# Nanobody edits against a bacterial Lar family restriction alleviation protein

Target, a Lar family restriction alleviation protein (possibly a single domain of it): MDLKPICPVCGYSELPEPPYDEQGCASFEICPSCGTEFGYDDATKPAEQLRQAWLDRGAAWWSDRRRPPAGWSGSRQLEESGLLNPKS

Starting nanobody (VHH): QVQLVESGGGSVQAGGSLRLSCAASGSTLSKGPNGWFRQAPGKEREGVAALYYRRGETYYADSVKGRFTVSLDNAKNTVYLQMNSLKPEDTALYYCAAFKVFPGPLIRPENVGYWGQGTQVTVSA

Predicted structure:
Amino acid sequence: MDLKPICPVCGYSELPEPPYDEQGCASFEICPSCGTEFGYDDATKPAEQLRQAWLDRGAAWWSDRRRPPAGWSGSRQLEESGLLNPKS
Amino acid sequence: QVQLVESGGGSVQAGGSLRLSCAASGSTLSKGPNGWFRQAPGKEREGVAALYYRRGETYYADSVKGRFTVSLDNAKNTVYLQMNSLKPEDTALYYCAAFKVFPGPLIRPENVGYWGQGTQVTVSA
């Protein structure tokens, strides 16, 4: 199982731990980029629905406690994540 | 490794009170939802109370609402269940639980990630 600390909603890649562990237990971390709380928000809505809601809000940086990385763009983060572009 | 250890069970007469404790190691209870379940002989395990400390949310089964209170001591990483006005129907093995996902207001056992060993509560008429 790939347990990378990458948000499956928006592609943010510097989470402090994976969204879910190898036993399927949520971290309950909140992604600073899109604001998804793992184990809470995604317990009732699929990642694609949460992603669309974030995109509808302008793909904006969510956190007021962390600053975005220099030059950050939500749309570019998502494009570079591969979440929208299936690999061959 | 997450471990949950319950204590505080015992026997009490109807109308009495007990406080159950659940000390956790290997996880921080204030980070995610946790709570209490119970199982009476011959019955399915049922949700009693849940707490999501970070969000300030508590949930109770209708049968215990107003009589039981769930709380957390963050410094001791310990969740409590204060049980007042106990009835014989409250007799059960009580389990502490840490959820793998938020259980919602219907405190469902399939959302539990880790269980404690259980502590017996017996309420005599």

The site on the target combined a loop (Tyr20, Asp21 and Gln23 to Ser27), strand residues (Phe28 to Ile30, and Glu37), the loop pair Gly39 and Tyr40, and helical Asp42 and Ala43. In the starting nanobody, CDR1 faced the target's Glu17, Phe28 and Glu29, CDR2 its Phe28, Glu37 and Tyr40, and CDR3 both loop segments. Residues are numbered sequentially along each chain, with no antibody scheme.

All structures and binding effects here are computed predictions, and experiments might show otherwise. Each variant was built on and compared with the parent, meaning the best design up to that point. Edits are always to the nanobody.

## 1. Pro33Ala + Val101Met

Pro33Ala + Val101Met gave a predicted gain and became the parent. In CDR1, alanine lay against the target's Phe28 as proline had. In CDR3, valine had reached only the target's Gly39, whereas the longer, flexible methionine also met Tyr20, Asp42 and Ala43. The nanobody's Arg54, Lys100 and Tyr114 added contacts with the target's Glu37, Gly24 and Asp21, respectively. Methionine's wider reach is a plausible cause, though the edits were not tested separately.

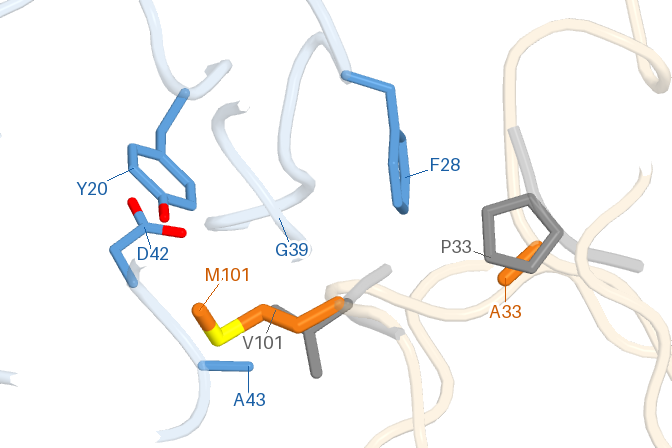
Pro33Ala + Val101Met beside the target's Tyr20, Phe28, Gly39, Asp42 and Ala43, with old side chains gray, new ones orange and target residues blue. These views use one predicted model apiece and draw its polar contacts as dashes; the discussion ignores those that don't recur across predictions.

## 2. Lys31Pro + Arg54His

With Lys31Pro + Arg54His, the result was a predicted loss. Lys31 in CDR1 had formed salt bridges with the target's Glu17 and Glu29, while proline only grazed Ser27 and Phe28. Arg54 in CDR2 had paired with the target's Glu37 and hydrogen-bonded to the Phe28 backbone, but the shorter, mostly neutral histidine hardly reached Glu37. Removing positive charge from this acidic surface probably explains the result.

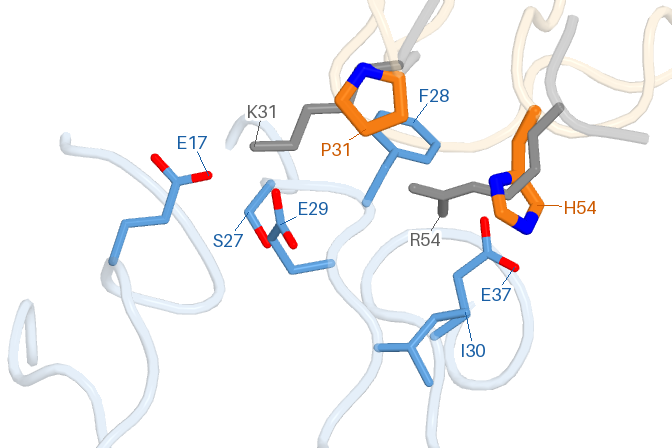
Lys31Pro + Arg54His near the target's Glu17, Phe28, Glu29 and Glu37.

## 3. Gly32Phe + Tyr52Asn

Gly32Phe + Tyr52Asn brought a large predicted loss, and the nanobody could not be placed reliably on the target. Gly32 in CDR1 had only brushed the target's Phe28. Tyr52 in CDR2 had rested against the target's Phe28, Glu37 and Tyr40 and hydrogen-bonded to Glu37. Asparagine is likely too short to do all this, though crowding by the new phenylalanine may also have contributed.

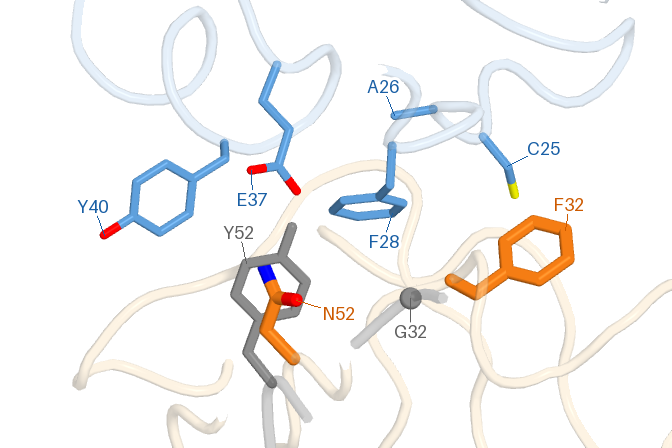
Gly32Phe + Tyr52Asn with the target's Ala26, Phe28, Glu37 and Tyr40.

## 4. Phe102Pro + Pro105Ala

The CDR3 edits Phe102Pro + Pro105Ala led to a large predicted loss, with no dependable model of the complex. Phe102 had lain against the target's Tyr40 and made a backbone hydrogen bond with Gly39. Proline lacks an amide hydrogen and restricts the backbone, so it may have broken that pairing. Pro105 had no consistent target contact, but could have helped shape the loop.

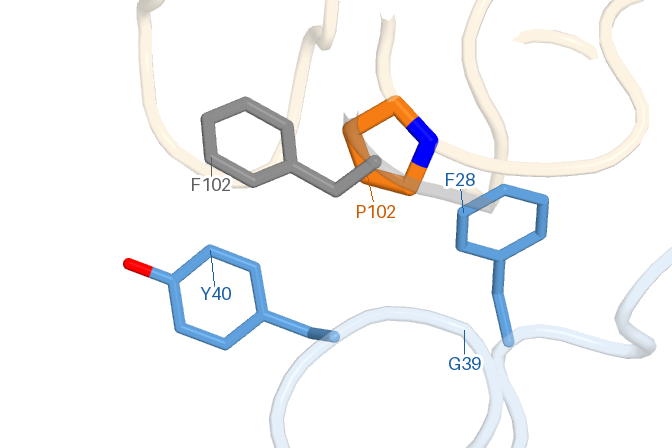
Phe102Pro beside the target's Phe28, Gly39 and Tyr40.

## 5. Lys31Gln + Lys100Ser

For Lys31Gln + Lys100Ser, a loss was predicted. Neutral glutamine gave up the salt bridges to the target's Glu17 and Glu29, leaving only faint contacts. In CDR3, serine kept Lys100's backbone hydrogen bond with the target's Ala26 and its contact with Cys25, but no longer reached Gly24. Either the missing charges or the reduced packing could be responsible.

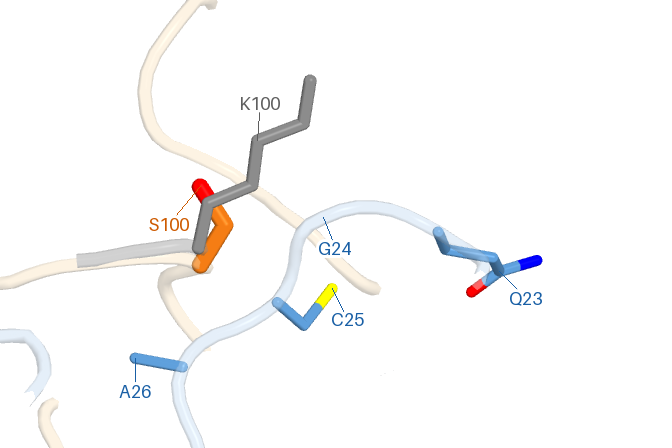
Lys100Ser against the target's loop from Gln23 to Ala26.

## 6. Glu57Trp + Phe102Leu

Glu57Trp + Phe102Leu left predicted binding about level, and the parent stayed. Glu57 in CDR2 had hydrogen-bonded to the target's Tyr40, whereas tryptophan found no lasting contact. Leucine at 102 preserved both the backbone bond to the target's Gly39 and the packing against Tyr40. Unless the edits offset each other, neither the Glu57 bond nor an aromatic ring at 102 was essential.

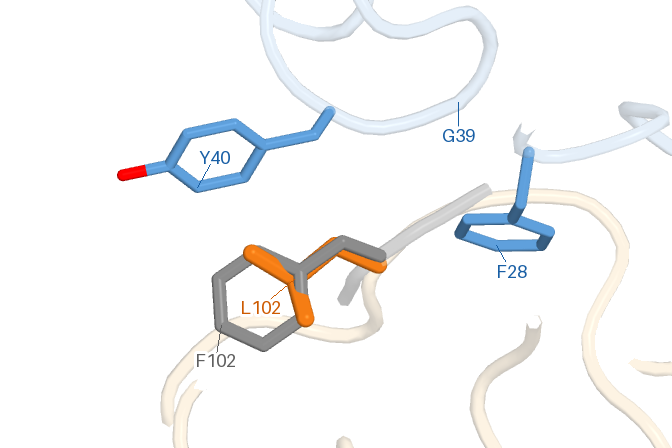
Phe102Leu with the target's Phe28, Gly39 and Tyr40.

## 7. Met101Tyr + Phe102Pro

Met101Tyr + Phe102Pro produced a large predicted loss and no trustworthy binding orientation. A rigid tyrosine might not fit where methionine had settled among the target's Tyr20, Gly39, Asp42 and Ala43. However, proline at 102 again threatened the backbone bond to the target's Gly39, so this variant says little about tyrosine itself.

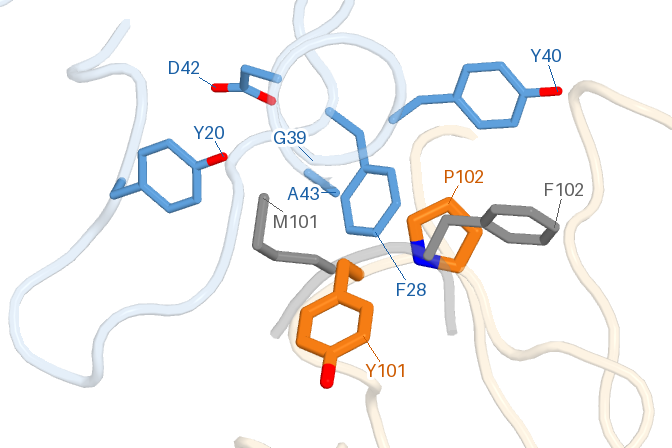
Met101Tyr + Phe102Pro among the target's Tyr20, Gly39, Tyr40, Asp42 and Ala43.

## 8. Gly32Leu + Phe102Tyr

After Gly32Leu + Phe102Tyr, predicted binding was essentially unchanged, so the parent was retained. Leucine turned glycine's glancing contact with the target's Phe28 into real packing, and tyrosine reproduced phenylalanine's contacts with Gly39 and Tyr40. Position 32 apparently had room for a side chain, although the added nonpolar contact brought no net benefit in this pair.

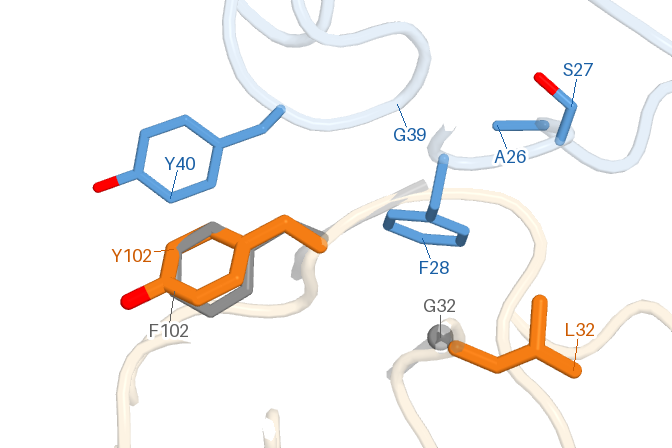
Gly32Leu + Phe102Tyr near the target's Ala26, Phe28, Gly39 and Tyr40.

## 9. Lys31Glu + Arg55Gly

Lys31Glu + Arg55Gly came with a large predicted loss. Glutamate at 31 replaced lysine's salt bridges with a like charge close to the target's Glu29. In CDR2, Arg55 had paired with the target's Glu37 and leaned on Tyr40, and glycine did neither. Repulsion probably compounded the loss of attraction.

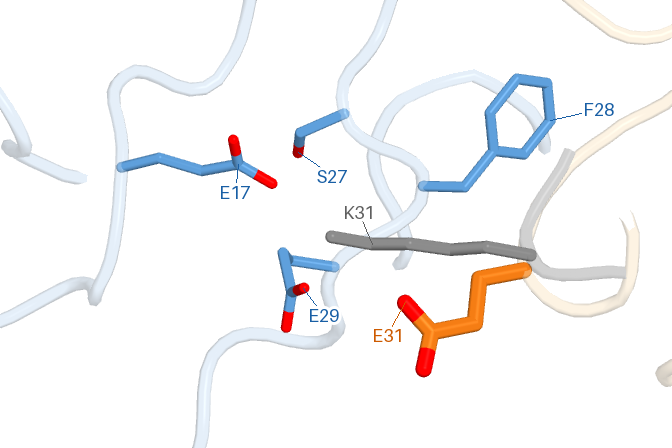
Lys31Glu facing the target's Glu17, Ser27, Phe28 and Glu29.

## 10. Arg55Val + Tyr114Arg

The outcome of Arg55Val + Tyr114Arg was a predicted loss. Valine gave up the salt bridge to the target's Glu37 and scarcely met Tyr40. In CDR3, arginine at 114 exchanged tyrosine's hydrogen bond to the target's Asp21 for a salt bridge, added a hydrogen bond to Gln23 and stayed against Cys25. Those contacts looked favorable, which suggests that the cost lay at 55.

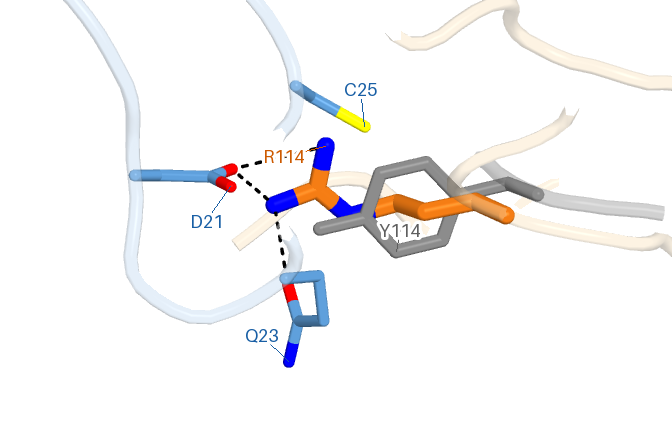
Tyr114Arg beside the target's Asp21, Gln23 and Cys25.

## 11. Ala33Val + Gly113Thr

Ala33Val + Gly113Thr caused a large predicted loss. Valine still met the target's Phe28, and threonine in CDR3 pressed against Cys25, which Gly113 had only skimmed. Elsewhere, the nanobody's Lys100 lost its packing with the target's Gly24 and Cys25, and Arg54 its packing with Glu37. The bulkier, beta-branched side chains may have nudged their neighbors out of place.

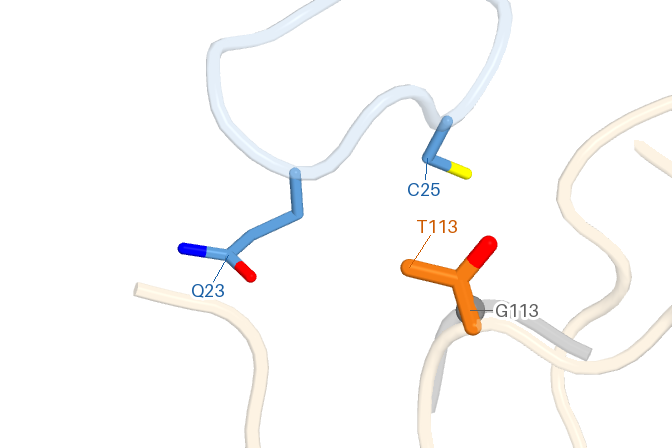
Gly113Thr next to the target's Gln23 and Cys25.

## 12. Gly113Asp + Tyr114Phe

For Gly113Asp + Tyr114Phe, the predicted loss was large. Aspartate at 113 made no stable target contact. Phenylalanine stayed against the target's Cys25 but lacked the hydroxyl that had bonded to Asp21. A new hydrogen bond from the nanobody's Lys100 to the target's Gln23 backbone did not compensate. The contacts hardly explain so large an effect; added negative charge or the loss of glycine's backbone freedom may have mattered.

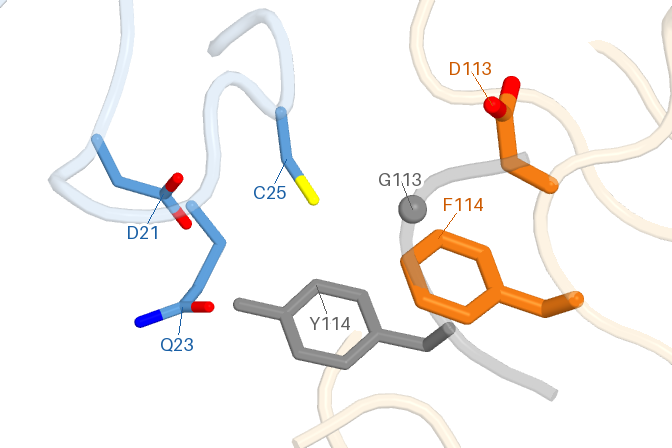
Gly113Asp + Tyr114Phe with the target's Asp21, Gln23 and Cys25.

## 13. Tyr52His + Phe102Pro

Tyr52His + Phe102Pro resulted in a large predicted loss, leaving the nanobody's placement uncertain. Histidine is shorter than tyrosine and may not span the target's Phe28, Glu37 and Tyr40. Proline at 102, which likely disrupts pairing with the target's Gly39, had already appeared in variants with this outcome, so histidine's share is unknown.

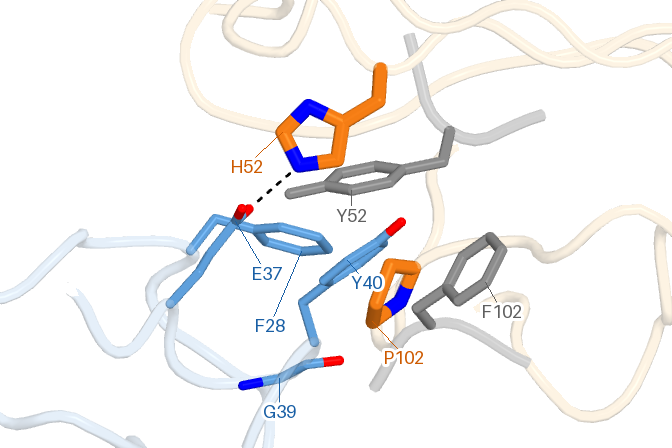
Tyr52His + Phe102Pro near the target's Phe28, Glu37, Gly39 and Tyr40.

## 14. Glu57Ile + Lys100Tyr

Glu57Ile + Lys100Tyr showed a predicted loss. Isoleucine could not hydrogen-bond to the target's Tyr40 and made only slight contact with it. Tyrosine at 100 kept lysine's contacts with the target's Gly24, Cys25 and Ala26. Since the Glu57 bond had seemed dispensable in variant 6, losing lysine's charge may have mattered, but the contacts do not settle it.

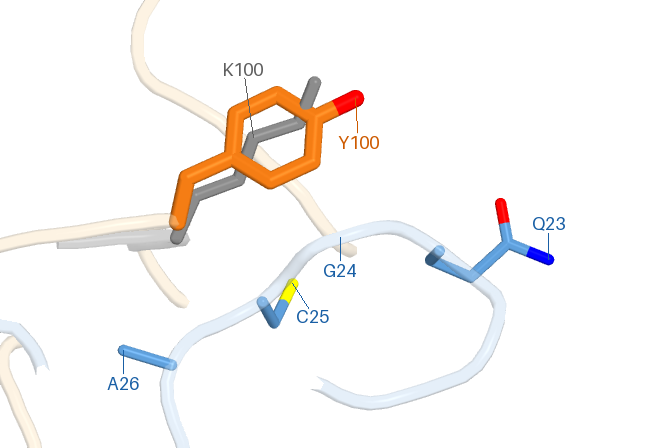
Lys100Tyr along the target's Gln23, Gly24, Cys25 and Ala26.

## 15. Gly32Arg + Phe102Trp

With Gly32Arg + Phe102Trp came a predicted gain, and this variant became the parent. Arginine lay against the target's Phe28, as leucine had, but also hydrogen-bonded to the Ala26 backbone and brought positive charge to an acidic target. Tryptophan kept the backbone bond with the target's Gly39 and offered Tyr40 a broader ring. The nanobody's Arg54 lost its packing against the target's Glu37 but kept the salt bridge. Either edit, or both, could account for the gain.

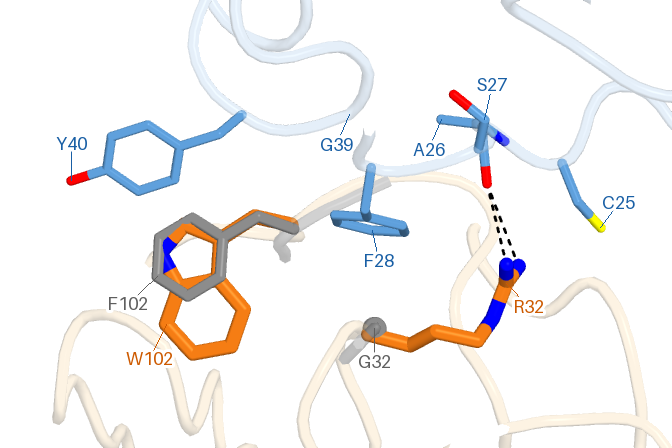
Gly32Arg + Phe102Trp with the target's Ala26, Phe28, Gly39 and Tyr40.

## 16. Ala33Glu + Arg54Ser

Ala33Glu + Arg54Ser gave a large predicted loss against the new parent. Glutamate barely met the target's Phe28, and serine lost both the Glu37 salt bridge and the bond to the Phe28 backbone. The nanobody's Tyr52, Glu57 and Lys100 also lost packing with the target's Glu37, Tyr40 and Gly24, respectively. Adding an acid while removing a base probably loosened the interface broadly.

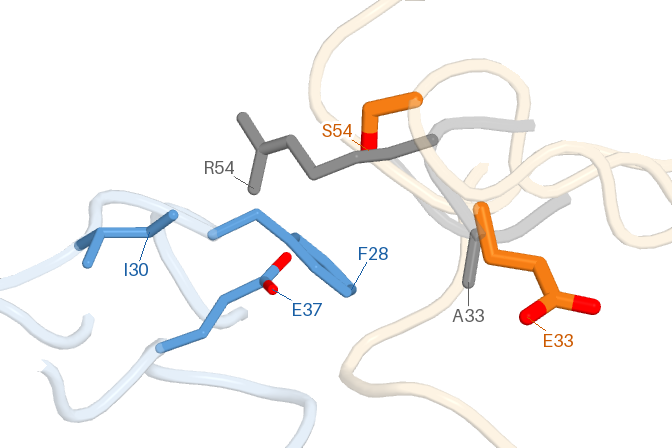
Ala33Glu + Arg54Ser beside the target's Phe28, Ile30 and Glu37.

## 17. Arg55Leu + Lys100Arg

From Arg55Leu + Lys100Arg, the prediction was a loss. Leucine still rested on the target's Tyr40 but could not pair with Glu37, while arginine at 100 kept lysine's charge and contacts. The nanobody also lost the Lys31 salt bridge to the target's Glu29, the Arg54 bond to the Phe28 backbone and the Met101 contact with Asp42. Nonpolar packing at 55 seemed a poor substitute for charge.

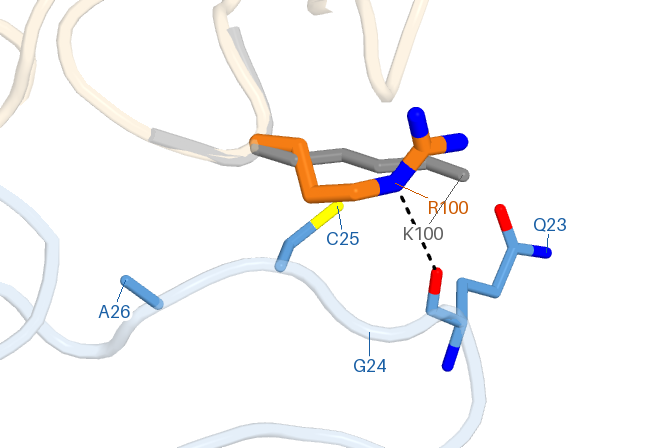
Lys100Arg against the target's loop from Gln23 to Ala26.

## 18. Tyr52Ala + Lys100Phe

Tyr52Ala + Lys100Phe led to a large predicted loss, with no reliable arrangement of the complex. Alanine removed the ring and hydroxyl that had engaged the target's Phe28, Glu37 and Tyr40. Phenylalanine replaced the lysine beside the target's Gly24 and Cys25. Because the similar tyrosine at 100 had preserved those contacts, losing Tyr52 was the likelier cause.

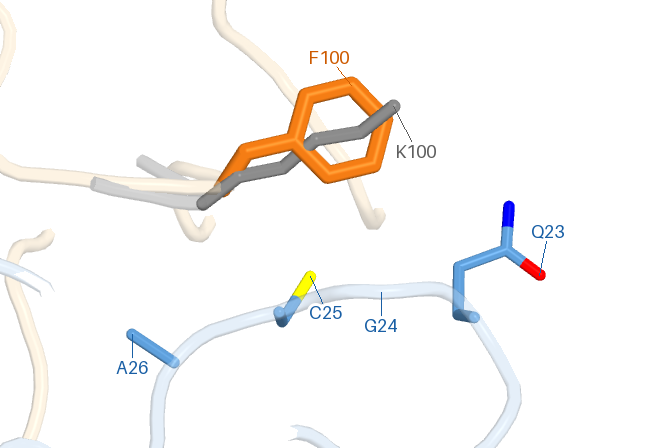
Lys100Phe near the target's Gln23, Gly24, Cys25 and Ala26.

## The best design

The best design was variant 15, carrying Gly32Arg + Pro33Ala + Val101Met + Phe102Trp. It showed a large predicted gain over the starting nanobody, and its interface was modelled with moderate confidence.

Final sequence: QVQLVESGGGSVQAGGSLRLSCAASGSTLSKRANGWFRQAPGKEREGVAALYYRRGETYYADSVKGRFTVSLDNAKNTVYLQMNSLKPEDTALYYCAAFKMWPGPLIRPENVGYWGQGTQVTVSA

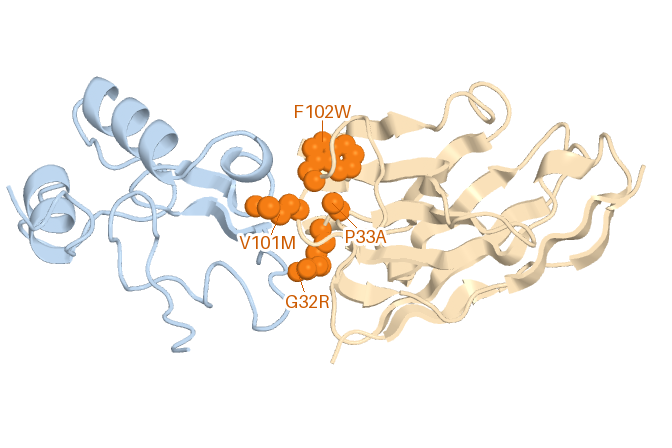
The whole final complex, with the target pale blue, the nanobody pale orange and side chains that differ from the start as orange spheres.

## What this target wants from a binder

Because edits came in pairs, preferences at single positions are inferences. The predictions favored long, positively charged side chains facing the target's acidic strand residues: Lys31 for Glu29, and Arg54 and Arg55 for Glu37. Every variant that replaced one of them showed a predicted loss. They also favored Tyr52, whose ring and hydroxyl engaged the target's Phe28, Glu37 and Tyr40.

In CDR3, the models favored backbone pairing from position 100 to the target's Ala26 and from 102 to Gly39. No replacement tried improved on lysine at 100. Position 101 suited a long, flexible, nonpolar methionine. Position 102 accepted several large hydrophobic residues against the target's Tyr40, with tryptophan in the best design. At 114, a hydrogen-bond donor for the target's Asp21 appeared useful.

Near the target's Phe28, the predictions favored a small alanine at 33 and, at 32, an arginine able to reach the Ala26 backbone. They argued against proline at 102, smaller residues at 52, larger ones at 113, and new acids at 31, 33 or 113.